Mutating a minibinder against a bacterial histidine phosphatase family protein

The target is a histidine phosphatase family protein from bacteria.

Target sequence: MVDFVRHGATEWSSSGRYTGRTDLVLSPIGRCEAAAVGEQIRCGDYDVVWSSPLLRSVETAALAGFDPRIDERLAEFDFGDLEGRRWEELSVDVQGSLVDFDSFVAPGGESVVEFKTRVLSWWDDLEPGRHVAFCHGGVIRVVQRHLGADGLVATGSVVSLGAPDNSAGPGVPG

Starting binder: MKVVMKNAAKKELLRALQKYGLNDLILEFKEKADARKIAEILGNMPGVAAVLSGFDVRVTHDPN

Backbone model:
């Protein structure tokens, strides 16, 4: 069982813009969301604390009271040339490619195959114990779908994924 | 916005998404199998949730 935290809101998450490697900071609302995570979960409840290298994730962890180990595999999908664009601003050809996302390759970015591979490499390498990972919507979605689940995760929210963890101590969120 | 879909073809799906966008969209199908197929395709798109309800697929978008 791993607890995943989607970073707090940024200017682009609030305006519906694709965000990957563009290293945005948290918005004022995003900073409030991050601090609220620290009221839900405590670093002492976990054996390992992870974060994406991207600033919005690192800032969320810091504001929540965590000092994470950075892992590059947790970075969001690199949207390349799509960064900062909304759906309606994309060309017809790009829109068509996004409908078949599993085989999508972002111009100037990465392929979805590479993205899923690096995220699941991290997931498969996890040692037993309680883990928390500060990361992104796309990363969480890869793990959700790998486990046969699905859904959107709001900024600043915590979601638990995986098999029930029998090593959980007092105060573990249910 | 509720849109009655002719079929589950990718071309028909793309036309609906281009015309109506990804937010607050409901796609209605004649066959449950078509609704299920489209919900799976949509749910795989970045930042898209597709909730299957009978013959309907409810679409929301929160890009990453």
């Amino acid at each position: 069982m791993v607890d995943f935290v989607r970073h707090g809101a940024t200017e682009w998450s609030s305006s519906g813009r694709y965000t990957g490697r563009t290293d945005l900071v948290l918005s004022p609302i995003g900073r409030c969301e991050a601090a609220a995570v620290g009221e839900q979960i405590r670093c002492g409840d976990y054996d390992v604390v992870w974060s994406s290298p991207l600033l919005r994730s690192v800032e969320t962890a810091a504001l929540a009271g965590f000092d994470p180990r950075i892992d590059e595999r947790l970075a969001e999908f690199d949207f390349g040339d799509l960064e900062g664009r909304r759906w309606e601003e994309l060309s017809v050809d790009v829109q068509g490619s996004l409908v078949d996302f599993d085989s999508f390759v972002a111009p100037g970015g990465e392929s979805v195959v590479e993205f899923k591979t690096r995220v699941l490499s991290w997931w498969d390498d996890l040692e037993p114990g309680r883990h928390v990972a500060f990361c992104h919507g796309g990363v969480i979605r890869v793990v959700q779908r790998h486990l046969g689940a699905d859904g959107l995760v709001a900024t600043g929210s915590v979601v638990s994924l995986g098999a029930p963890d029998n090593s959980a101590g007092p105060g573990v969120p249910g | 916005m509720k849109v009655v879909m002719k079929n589950a073809a990718k071309k028909e799906l793309l036309r609906a998404l281009q015309k109506y966008g990804l937010n607050d969209l409901i796609l209605e199908f004649k066959e449950k199998a078509d609704a299920r197929k489209i919900a799976e395709i949509l749910g795989n798109m970045p930042g898209v949730a597709a909730v299957l309800s009978g013959f309907d697929v409810r679409v929301t978008h929160d890009p990453n």

Every structure and outcome here is a prediction, with no measured affinity behind it.

What happens if binder Leu13, grazing target Val99, becomes Tyr, while Asn64, which packs on target Glu76 and hydrogen-bonds through its backbone to Arg6, becomes Ser?

Prediction: The modelled interface improves, and this variant becomes the reference. Tyr13 brushes target Val99 and Asp100, and Ser64 brushes Arg6 and Thr19. Such light contacts do not explain the gain.

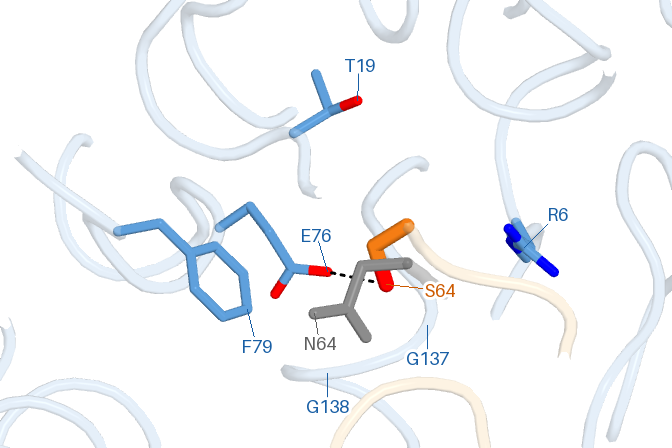
Asn64 to Ser near target Arg6, Thr19 and Glu76, with the old side chain gray, the new one orange and target residues blue. Only one of the repeated predictions is pictured each time, with dashes for its possible hydrogen bonds; the text follows the consensus of the predictions, so the two can differ.

What about Leu14 to Ile with Leu22 to Phe? In the binder's first helix, Leu14 lies against target Trp87, Gln95, Gly96 and Val99; loop residue Leu22 also meets Trp87.

Prediction: The pair is deleterious, so the reference stands. Phe22 still meets target Trp87, but Ile14 keeps only Gly96 and Val99, perhaps because its earlier branch point shortens its reach.

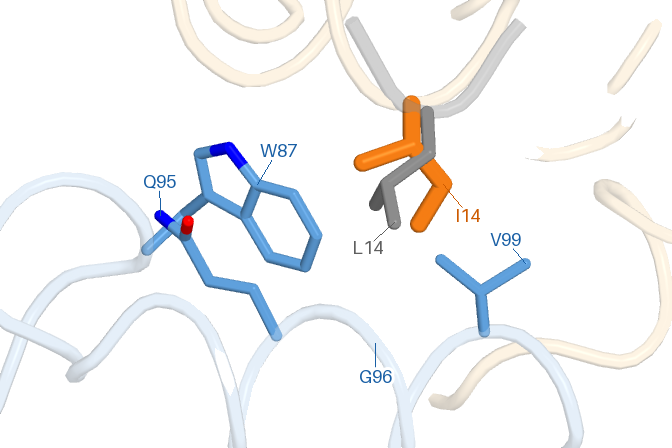
Leu14 to Ile, with target Trp87, Gln95, Gly96 and Val99.

How do Gly43 to Lys and Pro46 to Lys fare? The glycine's backbone hydrogen-bonds to target Arg141, and the loop proline nestles among target Tyr18, Phe79, Leu98 and Phe101.

Prediction: They strongly destabilize the complex and are dropped. Lys43 keeps the backbone bond. Lys46 forms a salt bridge with target Glu76 but loses Tyr18 and Leu98, and its charge may suit this largely hydrophobic pocket poorly.

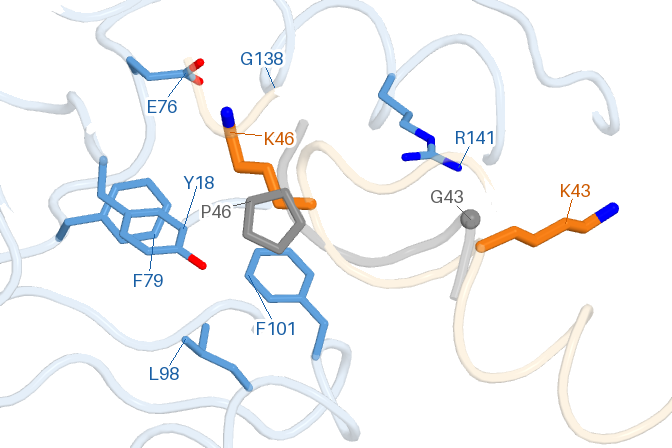
Pro46 to Lys and Gly43 to Lys, with target Glu76, Phe79, Phe101 and Arg141.

Binder Gln18 hydrogen-bonds to target Gln95, and binder Asn44 to target Asp102 and Arg145. What if both become Glu?

Prediction: The modelled interface deteriorates sharply. Glu44 gains salt bridges to target Lys116 and Arg145 but loses Asp102, while Glu18 merely brushes Gln95. An amide can donate hydrogen bonds and a carboxylate cannot, which may matter at either site.

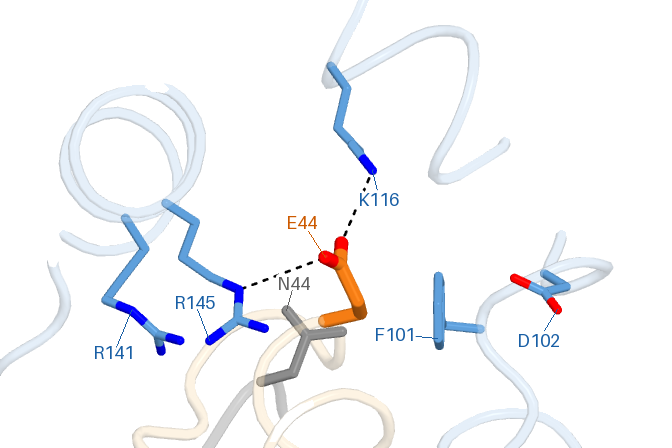
Asn44 to Glu, with target Asp102, Lys116 and Arg145.

What follows from Lys10 to Arg with Pro46 to Ser? The lysine bonds to the target's Gly96 backbone and pairs with Asp100; the proline sits in its aromatic pocket.

Prediction: The variant is highly deleterious, with no reliable placement on the target. Arginine preserves the charge, so suspicion falls on serine, which gives up proline's rigidity and nonpolar surface.

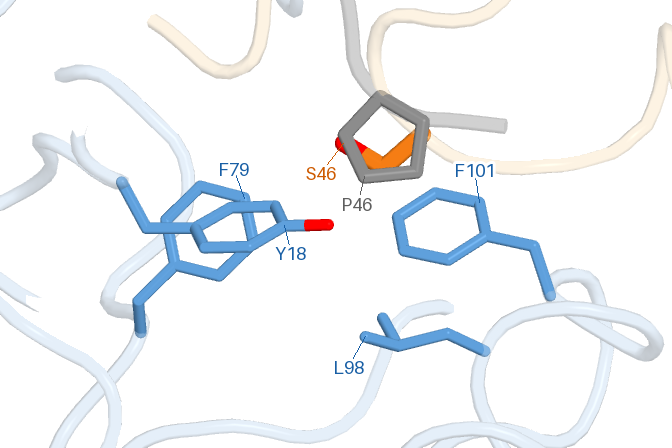
Pro46 to Ser, with target Tyr18, Phe79, Leu98 and Phe101.

Suppose we pair Leu17 to Met with Asp62 to Pro. Leu17 contacts target Trp87 through packing and a backbone hydrogen bond, and Asp62 forms a salt bridge with target Arg6. What results?

Prediction: The complex is greatly destabilized, and its arrangement becomes uncertain. Proline cannot supply the salt bridge, although the more flexible methionine could also contribute.

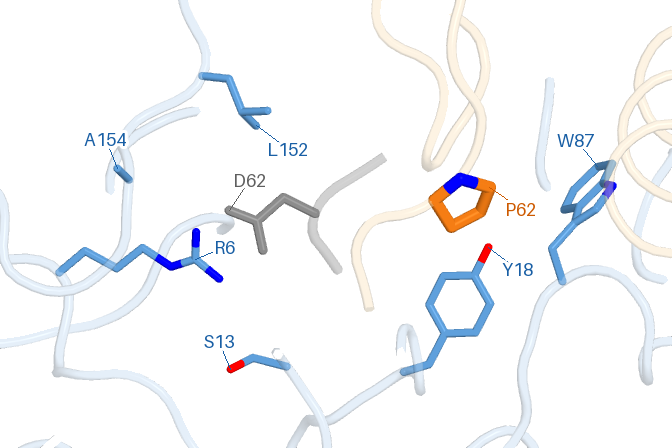
Asp62 to Pro, laid onto the earlier design's pose, near target Arg6 and Tyr18.

What do Leu22 to Asn and Pro46 to Ile do, given that the leucine rests on target Trp87 and the proline in the pocket around Phe79?

Prediction: The modelled interface deteriorates badly. Polar Asn22 leaves target Trp87 and only grazes Glu88. Ile46 reaches target Phe77 and Gly138 but loses Tyr18 and Leu98, so hydrophobicity alone may not replace proline's shape.

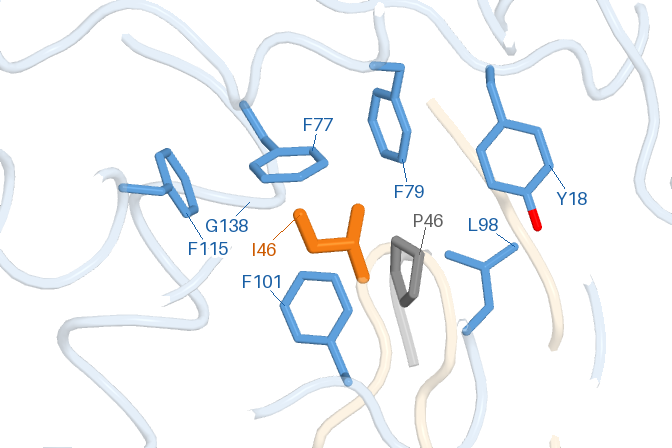
Pro46 to Ile, with target Tyr18, Phe77, Phe79 and Leu98.

What if Lys10 to Arg, at the contact with target Gly96 and Asp100, accompanies Glu40 to Tyr? In the binder's second helix, Glu40 only skims target Arg145.

Prediction: The combination is neutral and is not kept. Arg10 reproduces lysine's bonds, and Tyr40 adds packing and a backbone hydrogen bond to target Arg145. Arginine's apparent tolerance points again to Ser46 as the earlier problem.

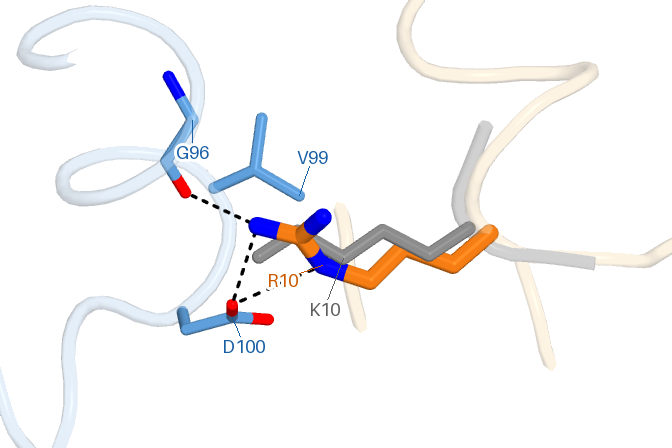
Lys10 to Arg, with target Gly96, Val99 and Asp100.

Binder Leu14 spans target Trp87, Gln95, Gly96 and Val99, while terminal Ser64 brushes target Arg6 and Thr19. What happens when both become Tyr?

Prediction: They are strongly deleterious. Tyr64 makes backbone bonds to target Thr19 and packs on Glu76, Phe79, Gly137 and Gly138. Tyr14, however, retains only Gly96, and binder Lys10 loses its polar contacts. Losses along the helix may outweigh gains at the tail.

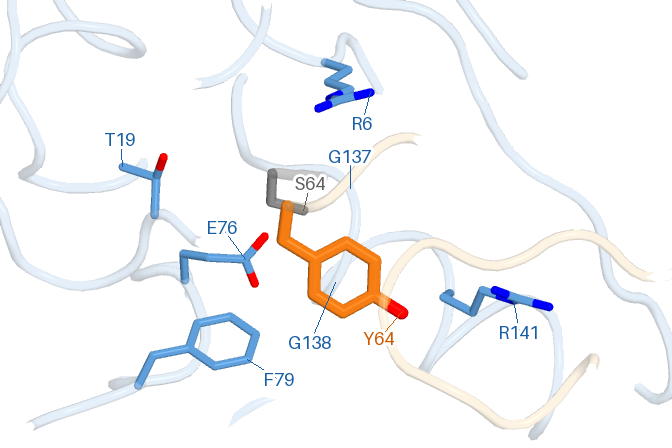
Ser64 to Tyr, with target Thr19, Glu76, Phe79 and Gly138.

How about Tyr13 to His with Met45 to Gln? The tyrosine lightly touches target Val99 and Asp100, and the loop methionine packs against target Trp87 and Val99.

Prediction: The modelled interface deteriorates greatly. His13 still grazes target Val99, while Gln45 trades both its partners for Leu98. A polar amide probably substitutes poorly for methionine on this greasy surface.

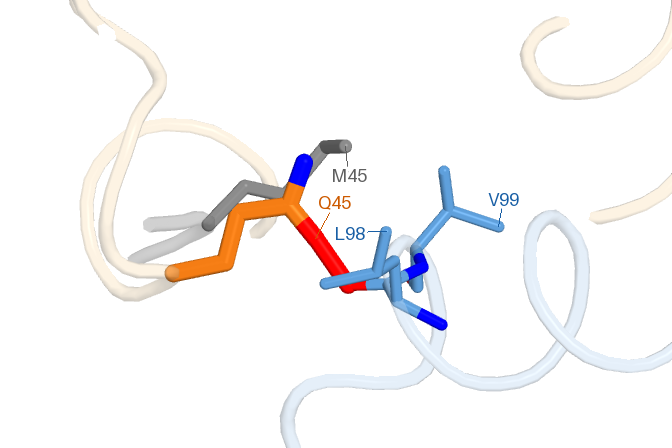
Met45 to Gln near target Leu98 and Val99, with the old binder laid onto the new pose.

What comes of Leu17 to Asn, at the contact with target Trp87, plus Pro63 to Val, where the binder's tail lies on target Gly16, Arg17 and Tyr18?

Prediction: The pair severely destabilizes the complex, leaving no trustworthy binding geometry. Asparagine is less suited than leucine to both a helix and a tryptophan ring, though valine's share is unknown.

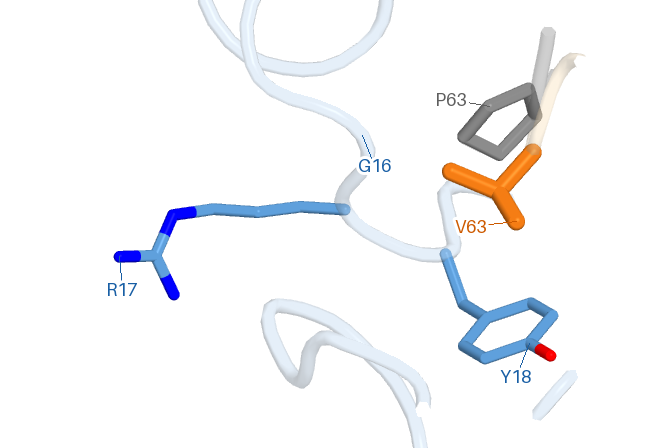
Pro63 to Val, with target Gly16, Arg17 and Tyr18.

What if Tyr13 to Ile, at the edge of target Val99 and Asp100, comes with His61 to Phe, on a binder strand touching target Tyr18?

Prediction: The effect is markedly deleterious. Ile13 has no persistent target contact, whereas Phe61 keeps Tyr18 and adds Trp87. These contacts leave so large a drop unexplained.

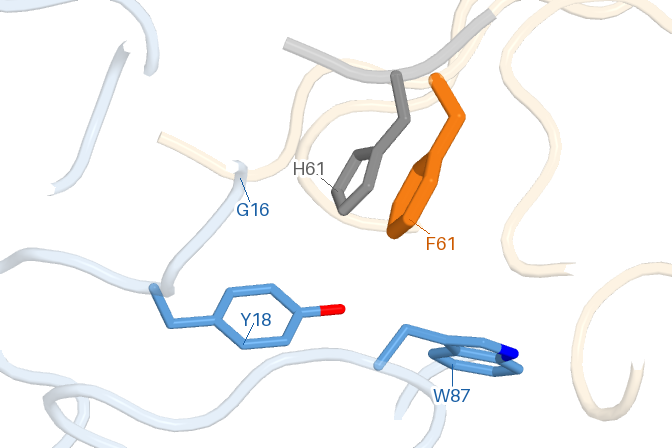
His61 to Phe, with target Gly16, Tyr18 and Trp87.

Gly43 offers its backbone to target Arg141, and His61 leans on target Tyr18. How does the binder respond to Gly43 to Trp with His61 to Leu?

Prediction: The modelled interface deteriorates steeply, and the binder cannot be placed with confidence. A side chain at 43 may crowd the target or strain a backbone shape that glycine allows, but Leu61 is not cleared.

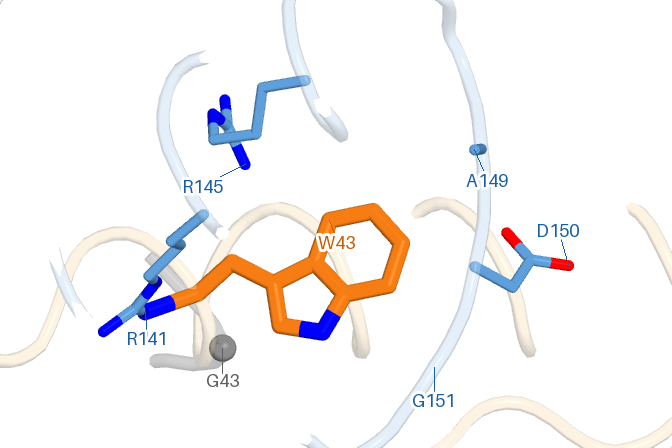
Gly43 to Trp, with target Arg141, Arg145 and Asp150.

What about Leu22 to Phe together with Met45 to Phe? Both original residues pack on target Trp87, and the methionine also on Val99.

Prediction: The complex is substantially destabilized. Phe22 stays on target Trp87, but Phe45 moves to Phe79, Leu98, Phe101 and Phe104, and binder Pro46 loses Leu98. The rigid ring may disturb a loop that flexible methionine fits.

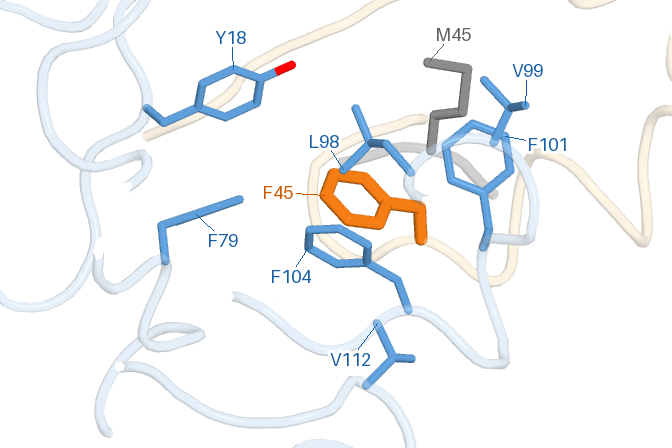
Met45 to Phe, with target Phe79, Leu98, Phe101 and Phe104.

And if Met45 to Phe, at target Trp87 and Val99, is paired instead with Asn44 to Met, where the amide bonds to target Asp102 and Arg145?

Prediction: This variant is severely deleterious, with no dependable docked structure. Methionine cannot make the amide's hydrogen bonds, and Phe45 may again unsettle the loop.

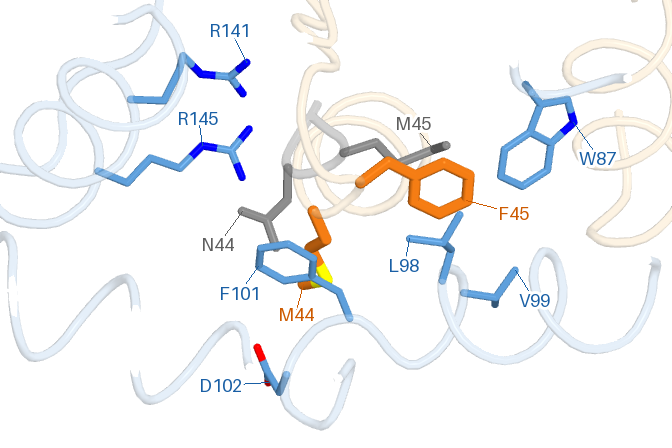
Met45 to Phe and Asn44 to Met, with target Trp87, Val99, Asp102 and Arg145.

What happens with Glu40 to Ser and Pro63 to Ala? The glutamate skims target Arg145, and the proline covers target Gly16, Arg17 and Tyr18.

Prediction: The pair is beneficial and is carried into a new reference. Ser40 makes a backbone hydrogen bond to target Arg145, and Ala63 keeps Gly16 and Tyr18. Smaller side chains may let the binder settle, but the neutral Tyr40 variant made that bond too, and neither mutation is tested alone.

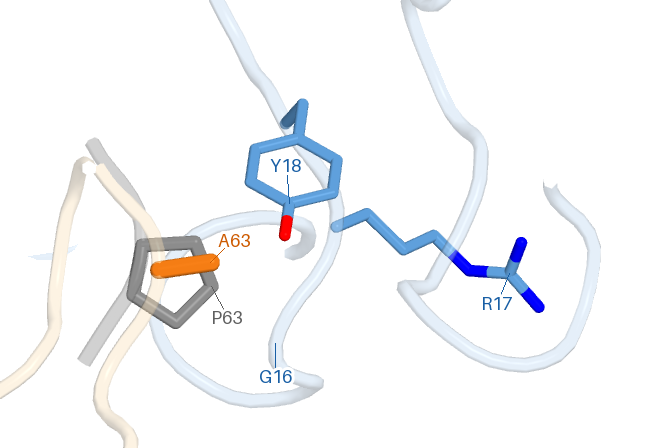
Pro63 to Ala, with target Gly16, Arg17 and Tyr18.

What do we expect from Ile41 to Trp with Pro46 to Phe? The isoleucine grazes target Val99, and the proline meets target Tyr18, Phe79, Leu98 and Phe101.

Prediction: The modelled interface deteriorates heavily, so the reference stays. Trp41 finds no lasting partner. Phe46 reaches target Phe77, Phe115 and Gly138 but, like Lys and Ile, loses Tyr18 and Leu98, suggesting that proline's compact shape matters.

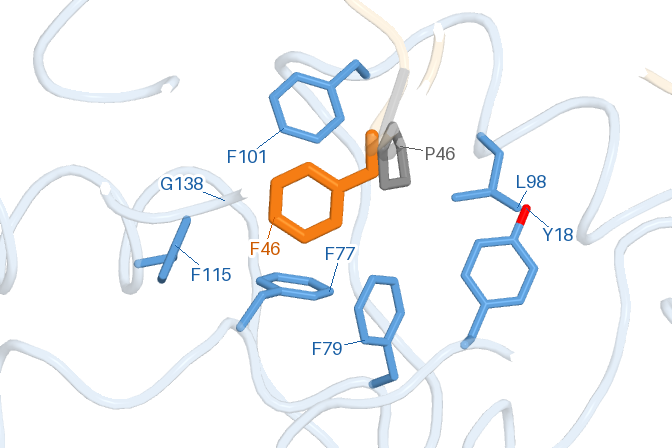
Pro46 to Phe, with target Tyr18, Phe77, Leu98 and Phe115.

The best design carries Leu13 to Tyr, Glu40 to Ser, Pro63 to Ala and Asn64 to Ser. Its confidently modelled interface is predicted to be far better than the starting one.

Final binder: MKVVMKNAAKKEYLRALQKYGLNDLILEFKEKADARKIASILGNMPGVAAVLSGFDVRVTHDAS

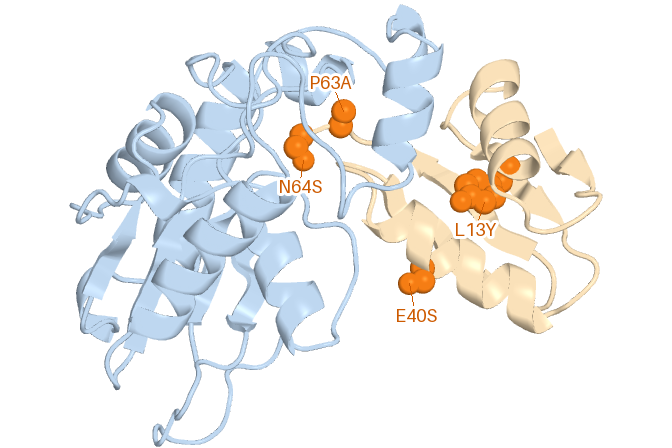
The final complex, with the target pale blue, the binder pale orange and side chains that differ from the start as orange spheres.

So what does this target want? Since mutations come in pairs, each preference is an inference. The predictions favor a hydrophobic center: binder Pro46 among target Tyr18, Phe79, Leu98 and Phe101, Met45 on target Trp87 and Val99, and leucines at 14, 17 and 22 along the patch formed by target Trp87, Gln95, Gly96 and Val99.

Around it, they favor a positive residue at binder position 10 for target Asp100, amides at 18 and 44 for target Gln95, Asp102 and Arg145, glycine at 43 beside target Arg141, and an acid at 62 for target Arg6. Tyr13, His61 and small residues at 40, 63 and 64 complete the preferred binder. The predictions argue against replacing Pro46, putting polar groups or bulky rings into the hydrophobic center, and trading established contacts for new salt bridges or extra packing.